The target is a molybdopterin dinucleotide-binding domain-containing protein from the TACK group of archaea, and the sequence used may be a single domain of it. The site spans several strands and the loops and helices beside them.

Target sequence: MQQKLNLILLTGRTIDQGVGKESGKGTKLYFESTTICYMDEVDMKAIGLRNNDHILVTSPEGSVVLRAVKHPRGAMPGMIYIPYGPWANSICSTDTTSIGMPSFKGTPVEVKPAPNQPILTLQELLRKEFGR

The binder is a 124-residue nanobody with three binding loops, CDR1 to CDR3, carried on a framework.

Starting sequence: QVQLVESGGGLVQAGGSLRLSCAASRYTFDDYVMAWFRRAPGKEREFVAAIVDEERSTFYADSVKGRFTISRDHAKNTVSLQMNSLRPEDTAVYYCAIFVQEEEGGPYLLTPYWGQGTRVTVSA

Computed backbone of the complex, before any changes:
Amino acid sequence: MQQKLNLILLTGRTIDQGVGKESGKGTKLYFESTTICYMDEVDMKAIGLRNNDHILVTSPEGSVVLRAVKHPRGAMPGMIYIPYGPWANSICSTDTTSIGMPSFKGTPVEVKPAPNQPILTLQELLRKEFGR
Amino acid sequence: QVQLVESGGGLVQAGGSLRLSCAASRYTFDDYVMAWFRRAPGKEREFVAAIVDEERSTFYADSVKGRFTISRDHAKNTVSLQMNSLRPEDTAVYYCAIFVQEEEGGPYLLTPYWGQGTRVTVSA
């Protein structure tokens, strides 16, 4: 069983979650919808992950603990997808919009299981990101 | 409906080179990721290379770094994979893929579109 994976993080500039907006950004629904990391089932099995297990995702910009979820739309081995939001932004490089519309950003990341490690709350994440 | 057609596969001796090409018909998306994957006999499909955003970012599996080069011709809506210094373990069916963000009843999700594959055989 592998201890970690080297994967490509894909994220868009902005994904506005309708459910989270209905309940406000500080709510459980917003938290749950924006702390997801979508992964391919084969990659999850390779490092012993079950659906909703915690993972540590590390990029050159930093690390964040997220919830691993099987990608529902089909195979994407070697890649992970994190919906845009404060947690994704904490490990992504600065956005570039050379032609006006949001573009995909590709970032090399390391992913490993993080059992018993908590996902930071929004307040904790913002303090970490902006208190520096 | 997006259709992807791979070409350029074949039989080659170890140490040789091949260039794979993938053409997308009915291009309707402004922003997408193009990638190559492969499936060796008896194994799962695995990532080979990707080109993300149209200007700059390429990514490679460790097993192919330095030997394979992905490139995109945006005007022709094609992606290519130059494969050099081929080894028998590179033997596989190679698949072209496009990943796009699409909304489906909720948050945007990454949607893959796959080609049918082209076979590469590397003999010792």
């Amino acid at each position: 069983m592998q201890q970690k994976l080297n994967l490509i993080l894909l994220t868009g500039r902005t994904i506005d979650q309708g459910v989270g907006k209905e309940s406000g950004k500080g709510t459980k629904l917003y938290f749950e919808s924006t702390t997801i990391c979508y992964m391919d089932e084969v990659d999850m099995k390779a490092i012993g992950l079950r659906n909703n297990d915690h993972i540590l995702v590390t990029s050159p910009e930093g690390s964040v603990v997220l919830r691993a979820v099987k990608h529902p739309r089909g195979a994407m081995p070697g890649m992970i997808y994190i919906p845009y939001g404060p947690w994704a932004n904490s490990i992504c490089s600065t956005d570039t919009t050379s032609i006006g519309m949001p573009s995909f950003k590709g970032t090399p990341v390391e992913v490993k299981p993080a059992p018993n490690q908590p996902i930071l709350t929004l307040q904790e994440l913002l303090r970490k990101e902006f208190g520096r | 409906q997006v259709q992807l057609v791979e070409s350029g596969g074949g039989l080659v001796q170890a140490g040789g080179s091949l260039r794979l090409s993938c053409a997308a018909s009915r291009y309707t998306f402004d922003d997408y990721v193009m990638a190559w994957f492969r499936r060796a006999p008896g194994k799962e499909r695995e990532f080979v290379a990707a080109i993300v955003d149209e200007e700059r970012s390429t990514f490679y599996a460790d097993s192919v770094k330095g030997r394979f080069t992905i490139s995109r011709d945006h005007a022709k809506n094609t992606v290519s994979l130059q494969m050099n210094s081929l080894r028998p373990e590179d033997t596989a069916v190679y698949y072209c893929a496009i990943f796009v963000q699409e909304e489906e009843g909720g948050p945007y999700l990454l949607t893959p579109y796959w080609g049918q594959g082209t076979r590469v055989t590397v003999s010792a």

All structures and outcomes here are computed predictions, untested by experiment. Each round makes replacements in the incumbent, the best design so far. Numbering runs sequentially along each chain and follows no antibody scheme.

## Round 1: positions 54 and 110

Should I prioritize Glu54 to Ile with Leu110 to Phe when choosing binders to make?

No, predicted binding falls sharply, and the starting design remains the incumbent. Binder Glu54 has no steady contact, but Leu110 in CDR3 nestles against target Leu10, Tyr81 and Phe104, with a backbone hydrogen bond to target His71. The variant cannot be placed reliably on the target. A rigid ring may be too bulky for the leucine's niche, though Ile54 could also contribute.

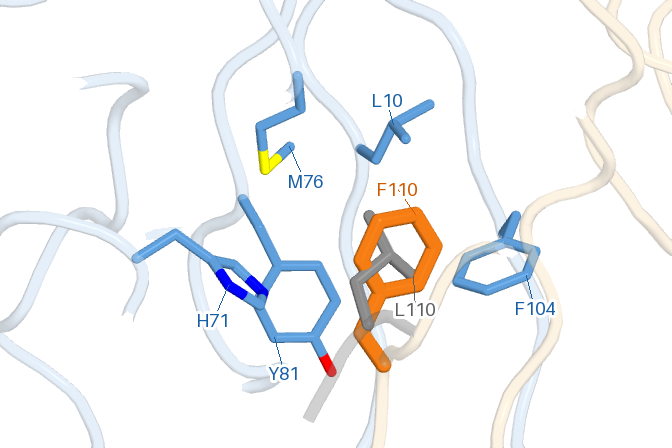
Binder Leu110 to Phe near target Leu10, Tyr81 and Phe104, with the old side chain gray, the new one orange and target residues blue. Dashes in these pictures mark polar contacts in a single prediction; the text counts only contacts that most of the models share.

## Round 2: positions 57 and 106

Does Ser57 to Lys with Gly106 to Ala tend to improve or spoil predicted binding?

It is predicted to improve it greatly, and both replacements enter the incumbent. In CDR2, Ser57 has no lasting contact, whereas Lys57 hydrogen-bonds to the backbone of target Gly106. Binder position 106, in CDR3, makes no steady contact before or after. Binder Gln101 also gains a hydrogen bond to the backbone of target Arg13. Lysine's longer reach is a plausible explanation, but alanine might help by stiffening its loop.

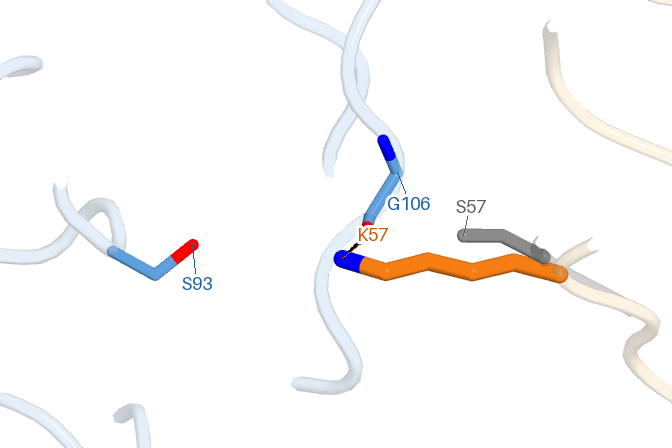
Binder Ser57 to Lys, with target Ser93 and Gly106.

## Round 3: positions 108 and 109

Is the variant with Tyr108 to Met and Leu109 to Tyr expected to bind more strongly than the incumbent, or more weakly?

More weakly, by prediction, so it is set aside. In CDR3, Tyr108 makes a backbone hydrogen bond to target Tyr81, while Met108 instead lies against target Asp16, Ser33 and Pro83. Binder Tyr109 adds a hydrogen bond to target Arg73 but trades the leucine's contact with target Tyr38 for Pro72. The new contacts apparently do not repay the lost ones.

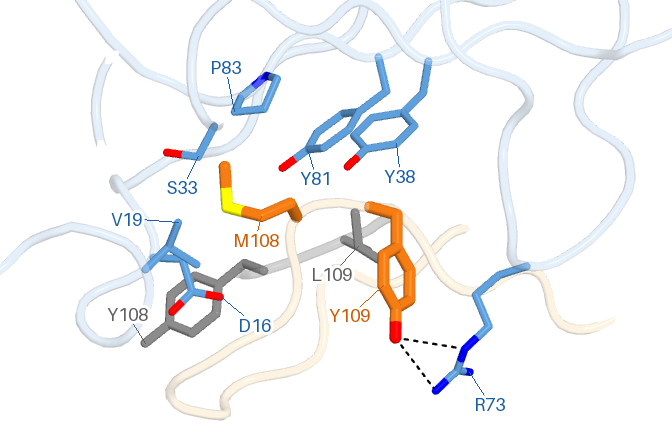
Binder Tyr108 to Met and Leu109 to Tyr, with target Asp16, Ser33, Tyr38, Arg73 and Tyr81.

## Round 4: positions 59 and 109

How do Phe59 to Tyr and Leu109 to Phe affect modelled recognition of the target?

Modelled recognition suffers badly, and the incumbent stays. In CDR2, Tyr59 keeps the phenylalanine's contacts with target Ile8 and Gly106 and hydrogen-bonds to that glycine's backbone, while binder Lys57 loses its own bond there. The two may compete. Binder Phe109 adds target Pro72 to its neighbours, but binder Gln101 leaves target Gly12, and binder Tyr108 loses its backbone bond to target Tyr81. Either replacement could be responsible.

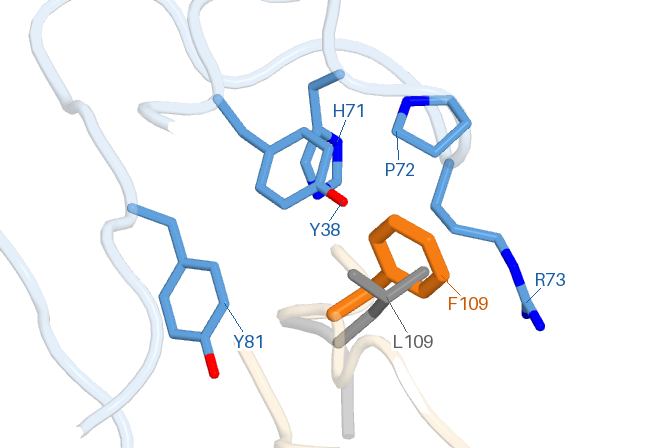
Binder Leu109 to Phe, with target Tyr38, Pro72 and Arg73.

## Round 5: positions 59 and 101

Up, down or flat: where does predicted binding go with Phe59 to Tyr and Gln101 to Asn?

Far down in the prediction, and neither is kept. In the incumbent's CDR3, Gln101 touches target Gly12, Arg13 and Phe104 and hydrogen-bonds to the arginine's backbone. Asparagine, one carbon shorter, may not reach as far. However, the variant has no dependable modelled arrangement, and it shares Tyr59 with the previous round, so the cause is uncertain.

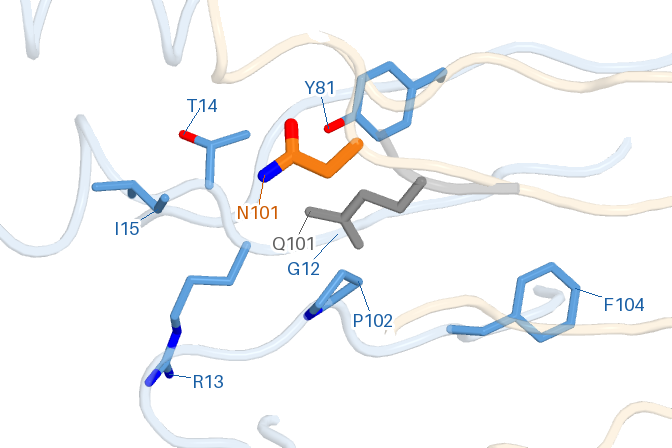
Binder Gln101 to Asn, with target Gly12, Arg13 and Phe104.

## Round 6: position 52

Does Val52 to Ile deserve priority among binders to make?

Yes, predicted binding rises, and Ile52 joins the incumbent. This CDR2 side chain shifts from target Lys105 to Phe104, where its extra carbon probably makes a better nonpolar fit against the ring. Nearby, binder Glu55 gains a hydrogen bond to the backbone of target Gly106, and binder Phe59 reaches target Thr107. As the only replacement, Ile52 earns the credit.

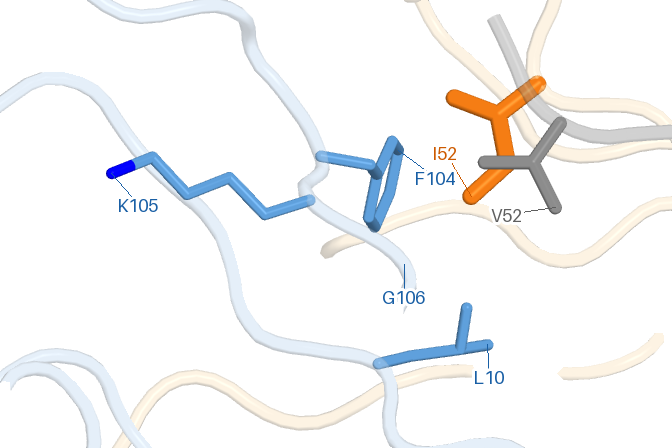
Binder Val52 to Ile, with target Leu10, Phe104 and Lys105.

## Round 7: positions 54 and 103

Could you tell me whether Glu54 to Leu with Glu103 to Gln improves or spoils computed binding?

It seems to do neither in the computation, so the incumbent holds. Binder Glu54 now rests against target Pro102, which leucine only grazes. Binder position 103 has no steady partner as either residue. Neither negative charge appears important.

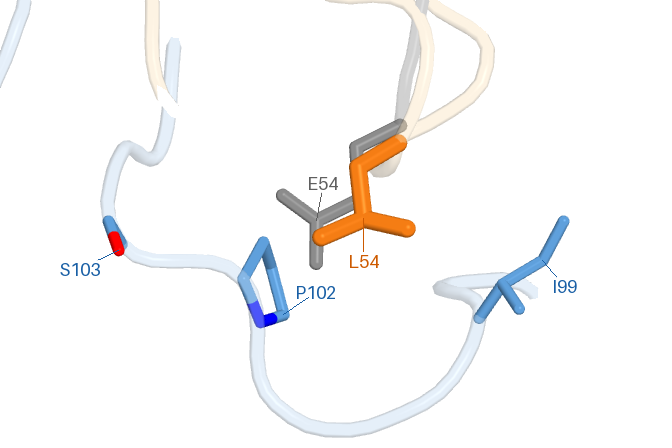
Binder Glu54 to Leu, with target Ile99, Pro102 and Ser103.

## Round 8: position 52

Which better describes the Ile52 to Glu variant: a stronger predicted binder or a weaker one?

A much weaker predicted binder, so Ile52 stays. The isoleucine leans on target Phe104, while the glutamate variant finds no convincing position on the target. Burying a carboxylate beside a nonpolar ring probably strips away its water without supplying a partner for the charge.

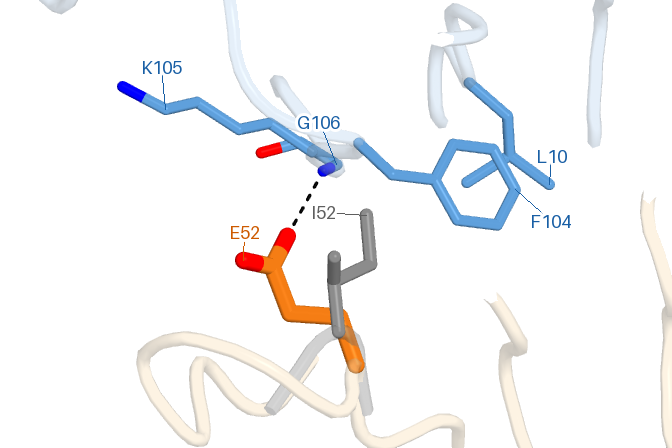
Binder Ile52 to Glu, with target Leu10, Phe104 and Lys105.

## Round 9: positions 109 and 112

What do Leu109 to Gly and Pro112 to Trp do to predicted recognition?

Recognition is predicted to suffer, and both are dropped. Without a side chain, binder position 109 gives up target Tyr38 and Arg73 and only skims the surface. Further along CDR3, Pro112 sits against target Arg73 and Gly74, whereas Trp112 meets target Met76 and hydrogen-bonds to the Gly74 backbone. Binder Tyr108 picks up target Pro72, but binder Glu55 and Phe59 lose contacts along the target strand from Lys105 to Thr107. Lost packing and a looser loop may outweigh the gains.

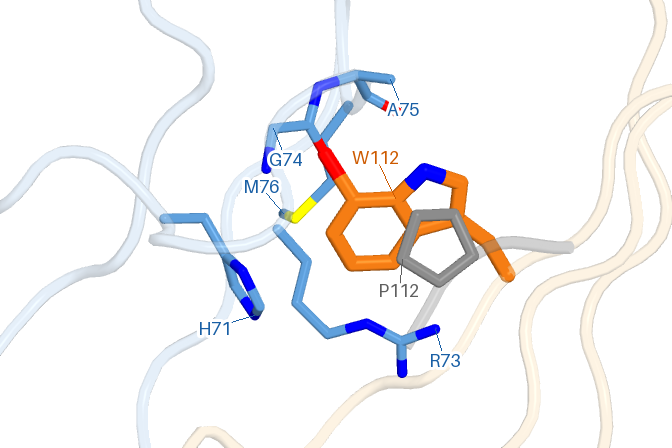
Binder Pro112 to Trp, with target Arg73, Gly74 and Met76.

## Round 10: positions 102 and 110

Is expected binding up, down or flat after Glu102 to Gly and Leu110 to Arg?

Expected binding is steeply down, leaving the incumbent in place. The replacements remove binder Glu102's salt bridge with target Arg73 and put a long, charged side chain where leucine meets target Leu10, Tyr81 and Phe104. Both could be costly, and no trustworthy complex emerges to show which matters more.

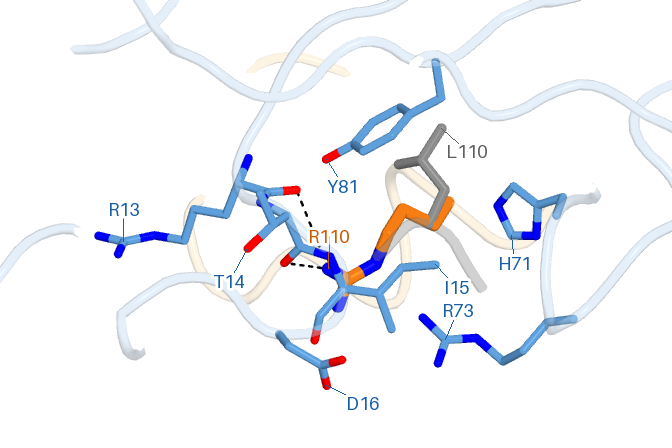
Binder Leu110 to Arg, with target Asp16, His71, Arg73 and Tyr81.

## Round 11: positions 99 and 110

Should I put Phe99 to Leu with Leu110 to Glu high on my list?

No, predicted binding falls heavily, and neither is carried forward. In CDR3, Phe99 covers target Met76 and Met79, whose sulfur-bearing side chains suit an aromatic ring. Leucine may cover them less well, and Glu110 brings a charge to a largely nonpolar niche. These are inferences from the incumbent, since the variant's placement is unresolved.

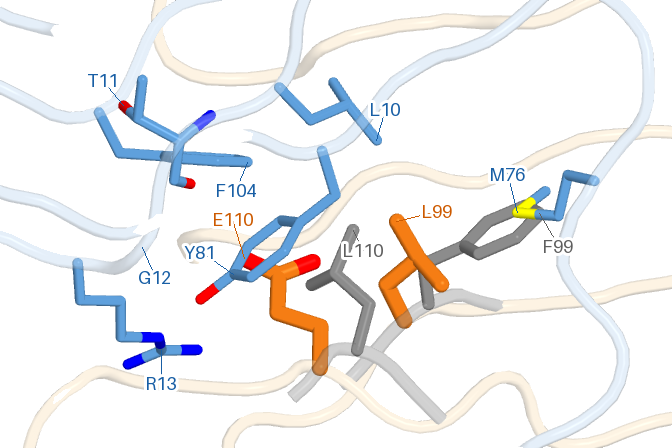
Binder Leu110 to Glu and Phe99 to Leu, with target Leu10, Met76, Tyr81 and Phe104.

## Round 12: positions 54 and 101

Is Glu54 to Ser with Gln101 to Leu expected to improve or spoil binding?

It is expected to improve it, and this variant becomes the incumbent. Binder Leu101 gives up glutamine's hydrogen bonds to target Tyr81 and the Arg13 backbone, yet fits against target Gly12, Arg13, Thr14, Tyr81 and Phe104. Binder Ser54 leaves target Pro102 and just brushes Phe104. Among other shifts, target Leu10 now meets binder Ile52 in place of Leu110. Nonpolar filling at position 101 may be worth more than the hydrogen bonds, though a contribution from Ser54 cannot be excluded.

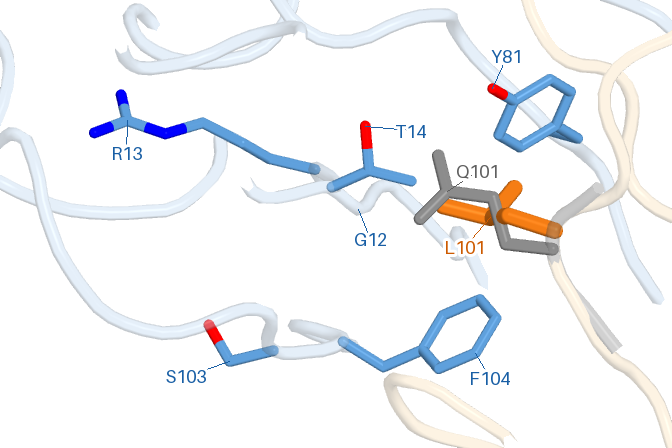
Binder Gln101 to Leu, with target Gly12, Arg13, Thr14, Tyr81 and Phe104.

## Round 13: positions 55 and 111

Do Glu55 to Tyr and Thr111 to Tyr give a stronger or a weaker modelled binder?

A far weaker one, as modelled, so the incumbent stands. Binder Tyr55 keeps target Lys105 and adds Ser98 and Pro102, but lacks glutamate's hydrogen bond to the target Gly106 backbone. Binder Tyr111 lies against target His71 and Arg73 without threonine's hydrogen bond to the arginine, and binder Glu104, Leu109 and Pro112 all lose their packing there. The large rings seem to disrupt polar contacts that smaller residues make well.

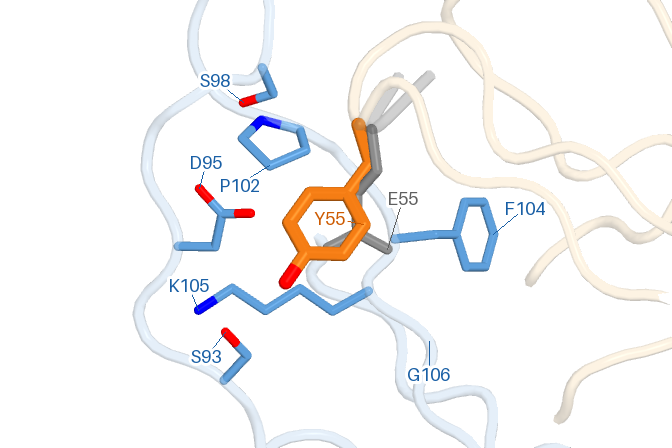
Binder Glu55 to Tyr, with target Ser98, Pro102, Lys105 and Gly106.

## Round 14: positions 59 and 101

Could you help me understand how Phe59 to Tyr and Leu101 to Asn affect computed recognition?

Computed recognition suffers severely, and neither is kept. Of the leucine's broad contacts, binder Asn101 retains only target Phe104. Binder Tyr59 loses target Thr107 and again bonds to the target Gly106 backbone as binder Lys57 lets go. This echoes rounds 4 and 5, although neither replacement is tested alone.

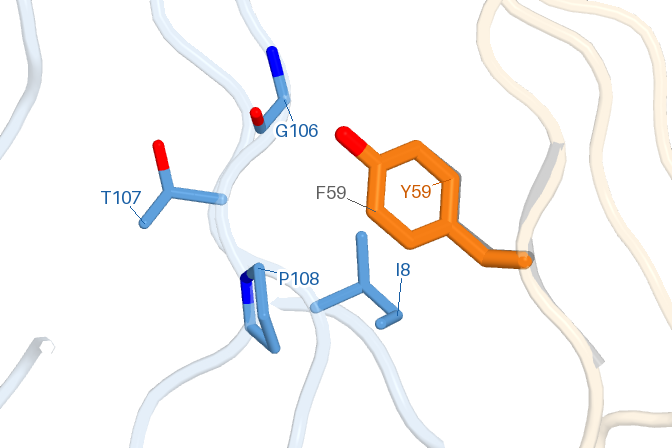
Binder Phe59 to Tyr, with target Ile8, Gly106 and Thr107.

## Round 15: positions 104 and 110

Up, down or flat: how do Glu104 to Asn and Leu110 to Thr move predicted binding?

Predicted binding goes down, and the incumbent is unchanged. Binder Glu104 forms a salt bridge with target Arg73, which neutral asparagine hardly reaches. Binder Thr110 still meets target Tyr81 and Phe104 and hydrogen-bonds to His71, but the binder shifts, losing contacts with target Leu10, Asp16 and Gly74. The missing charge, the smaller and more polar threonine, or both may be responsible.

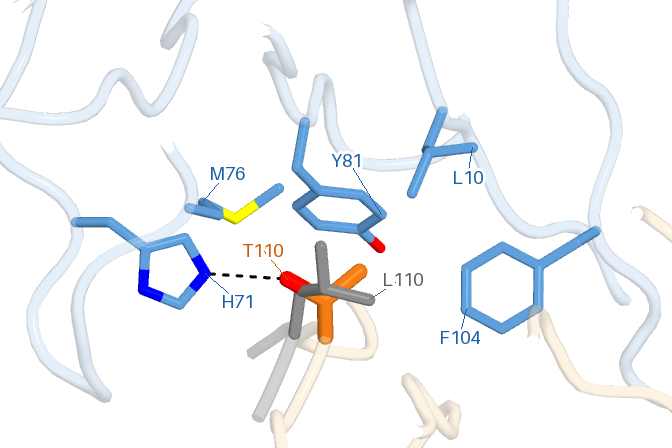
Binder Leu110 to Thr, with target His71, Tyr81 and Phe104.

## Round 16: positions 53 and 109

Is there reason to prioritize Asp53 to Glu with Leu109 to Ile?

No particular reason, as predicted binding is about the same, and the incumbent stays. Binder position 53 has no steady contact either way. Binder Ile109 keeps target Tyr38 and Arg73 and adds Pro72, while binder Tyr108 loses a hydrogen bond to target Asp16. A similarly sized aliphatic side chain seems to serve equally well.

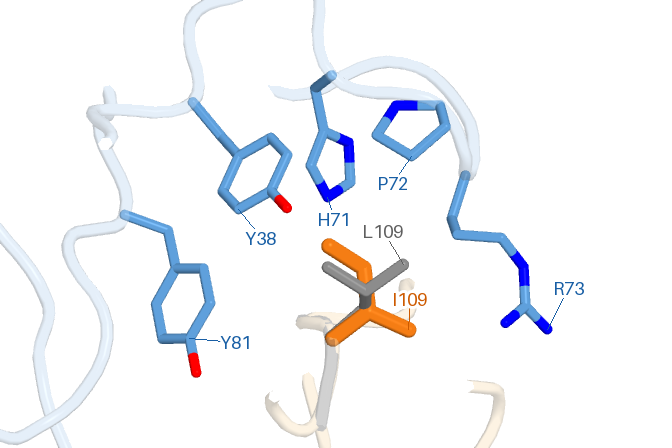
Binder Leu109 to Ile, with target Tyr38, Pro72 and Arg73.

## The resulting design

The best design is the round 12 variant, predicted to bind far better than the start. It carries Val52 to Ile, Glu54 to Ser, Ser57 to Lys, Gln101 to Leu and Gly106 to Ala.

Final sequence: QVQLVESGGGLVQAGGSLRLSCAASRYTFDDYVMAWFRRAPGKEREFVAAIIDSERKTFYADSVKGRFTISRDHAKNTVSLQMNSLRPEDTAVYYCAIFVLEEEGAPYLLTPYWGQGTRVTVSA

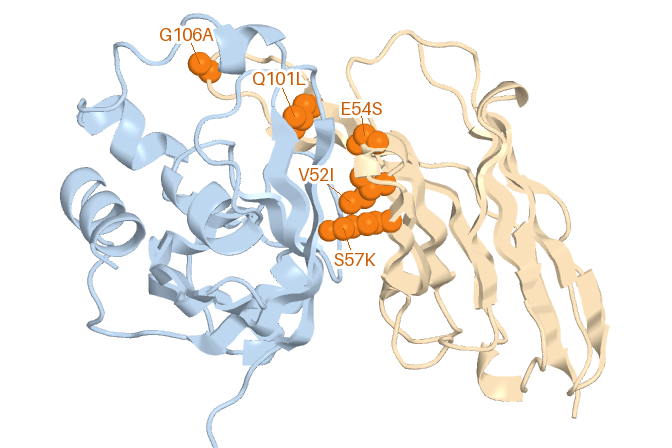
The whole final complex, with the target pale blue, the binder pale orange and side chains that differ from the start as orange spheres.

## What does this target want from a binder?

The predictions favor medium-sized aliphatic side chains around target Leu10, Tyr81 and Phe104, supplied by binder Ile52, Leu101 and Leu110. Only position 52 is tested in isolation. Binder Phe99 and framework Phe47 extend this nonpolar face over target Met76, Met79 and Ile8.

Around that core, they favor well-placed polar groups. Binder Glu55 and Lys57 hydrogen-bond to the target Gly106 backbone, with binder Phe59 alongside. Target Arg73 is met by an acid at binder position 104, a small hydrogen-bonding residue at 111, proline at 112, and leucine or isoleucine at 109. Binder positions 53 and 103 appear tolerant.

The predictions disfavor glutamate at binder position 52 and, with the caution due to paired replacements, charge or a bulky ring at 110, asparagine at 101, glycine or aromatics at 109, and tyrosine at 55, 59 or 111. An added contact tends not to help when it displaces those already in place.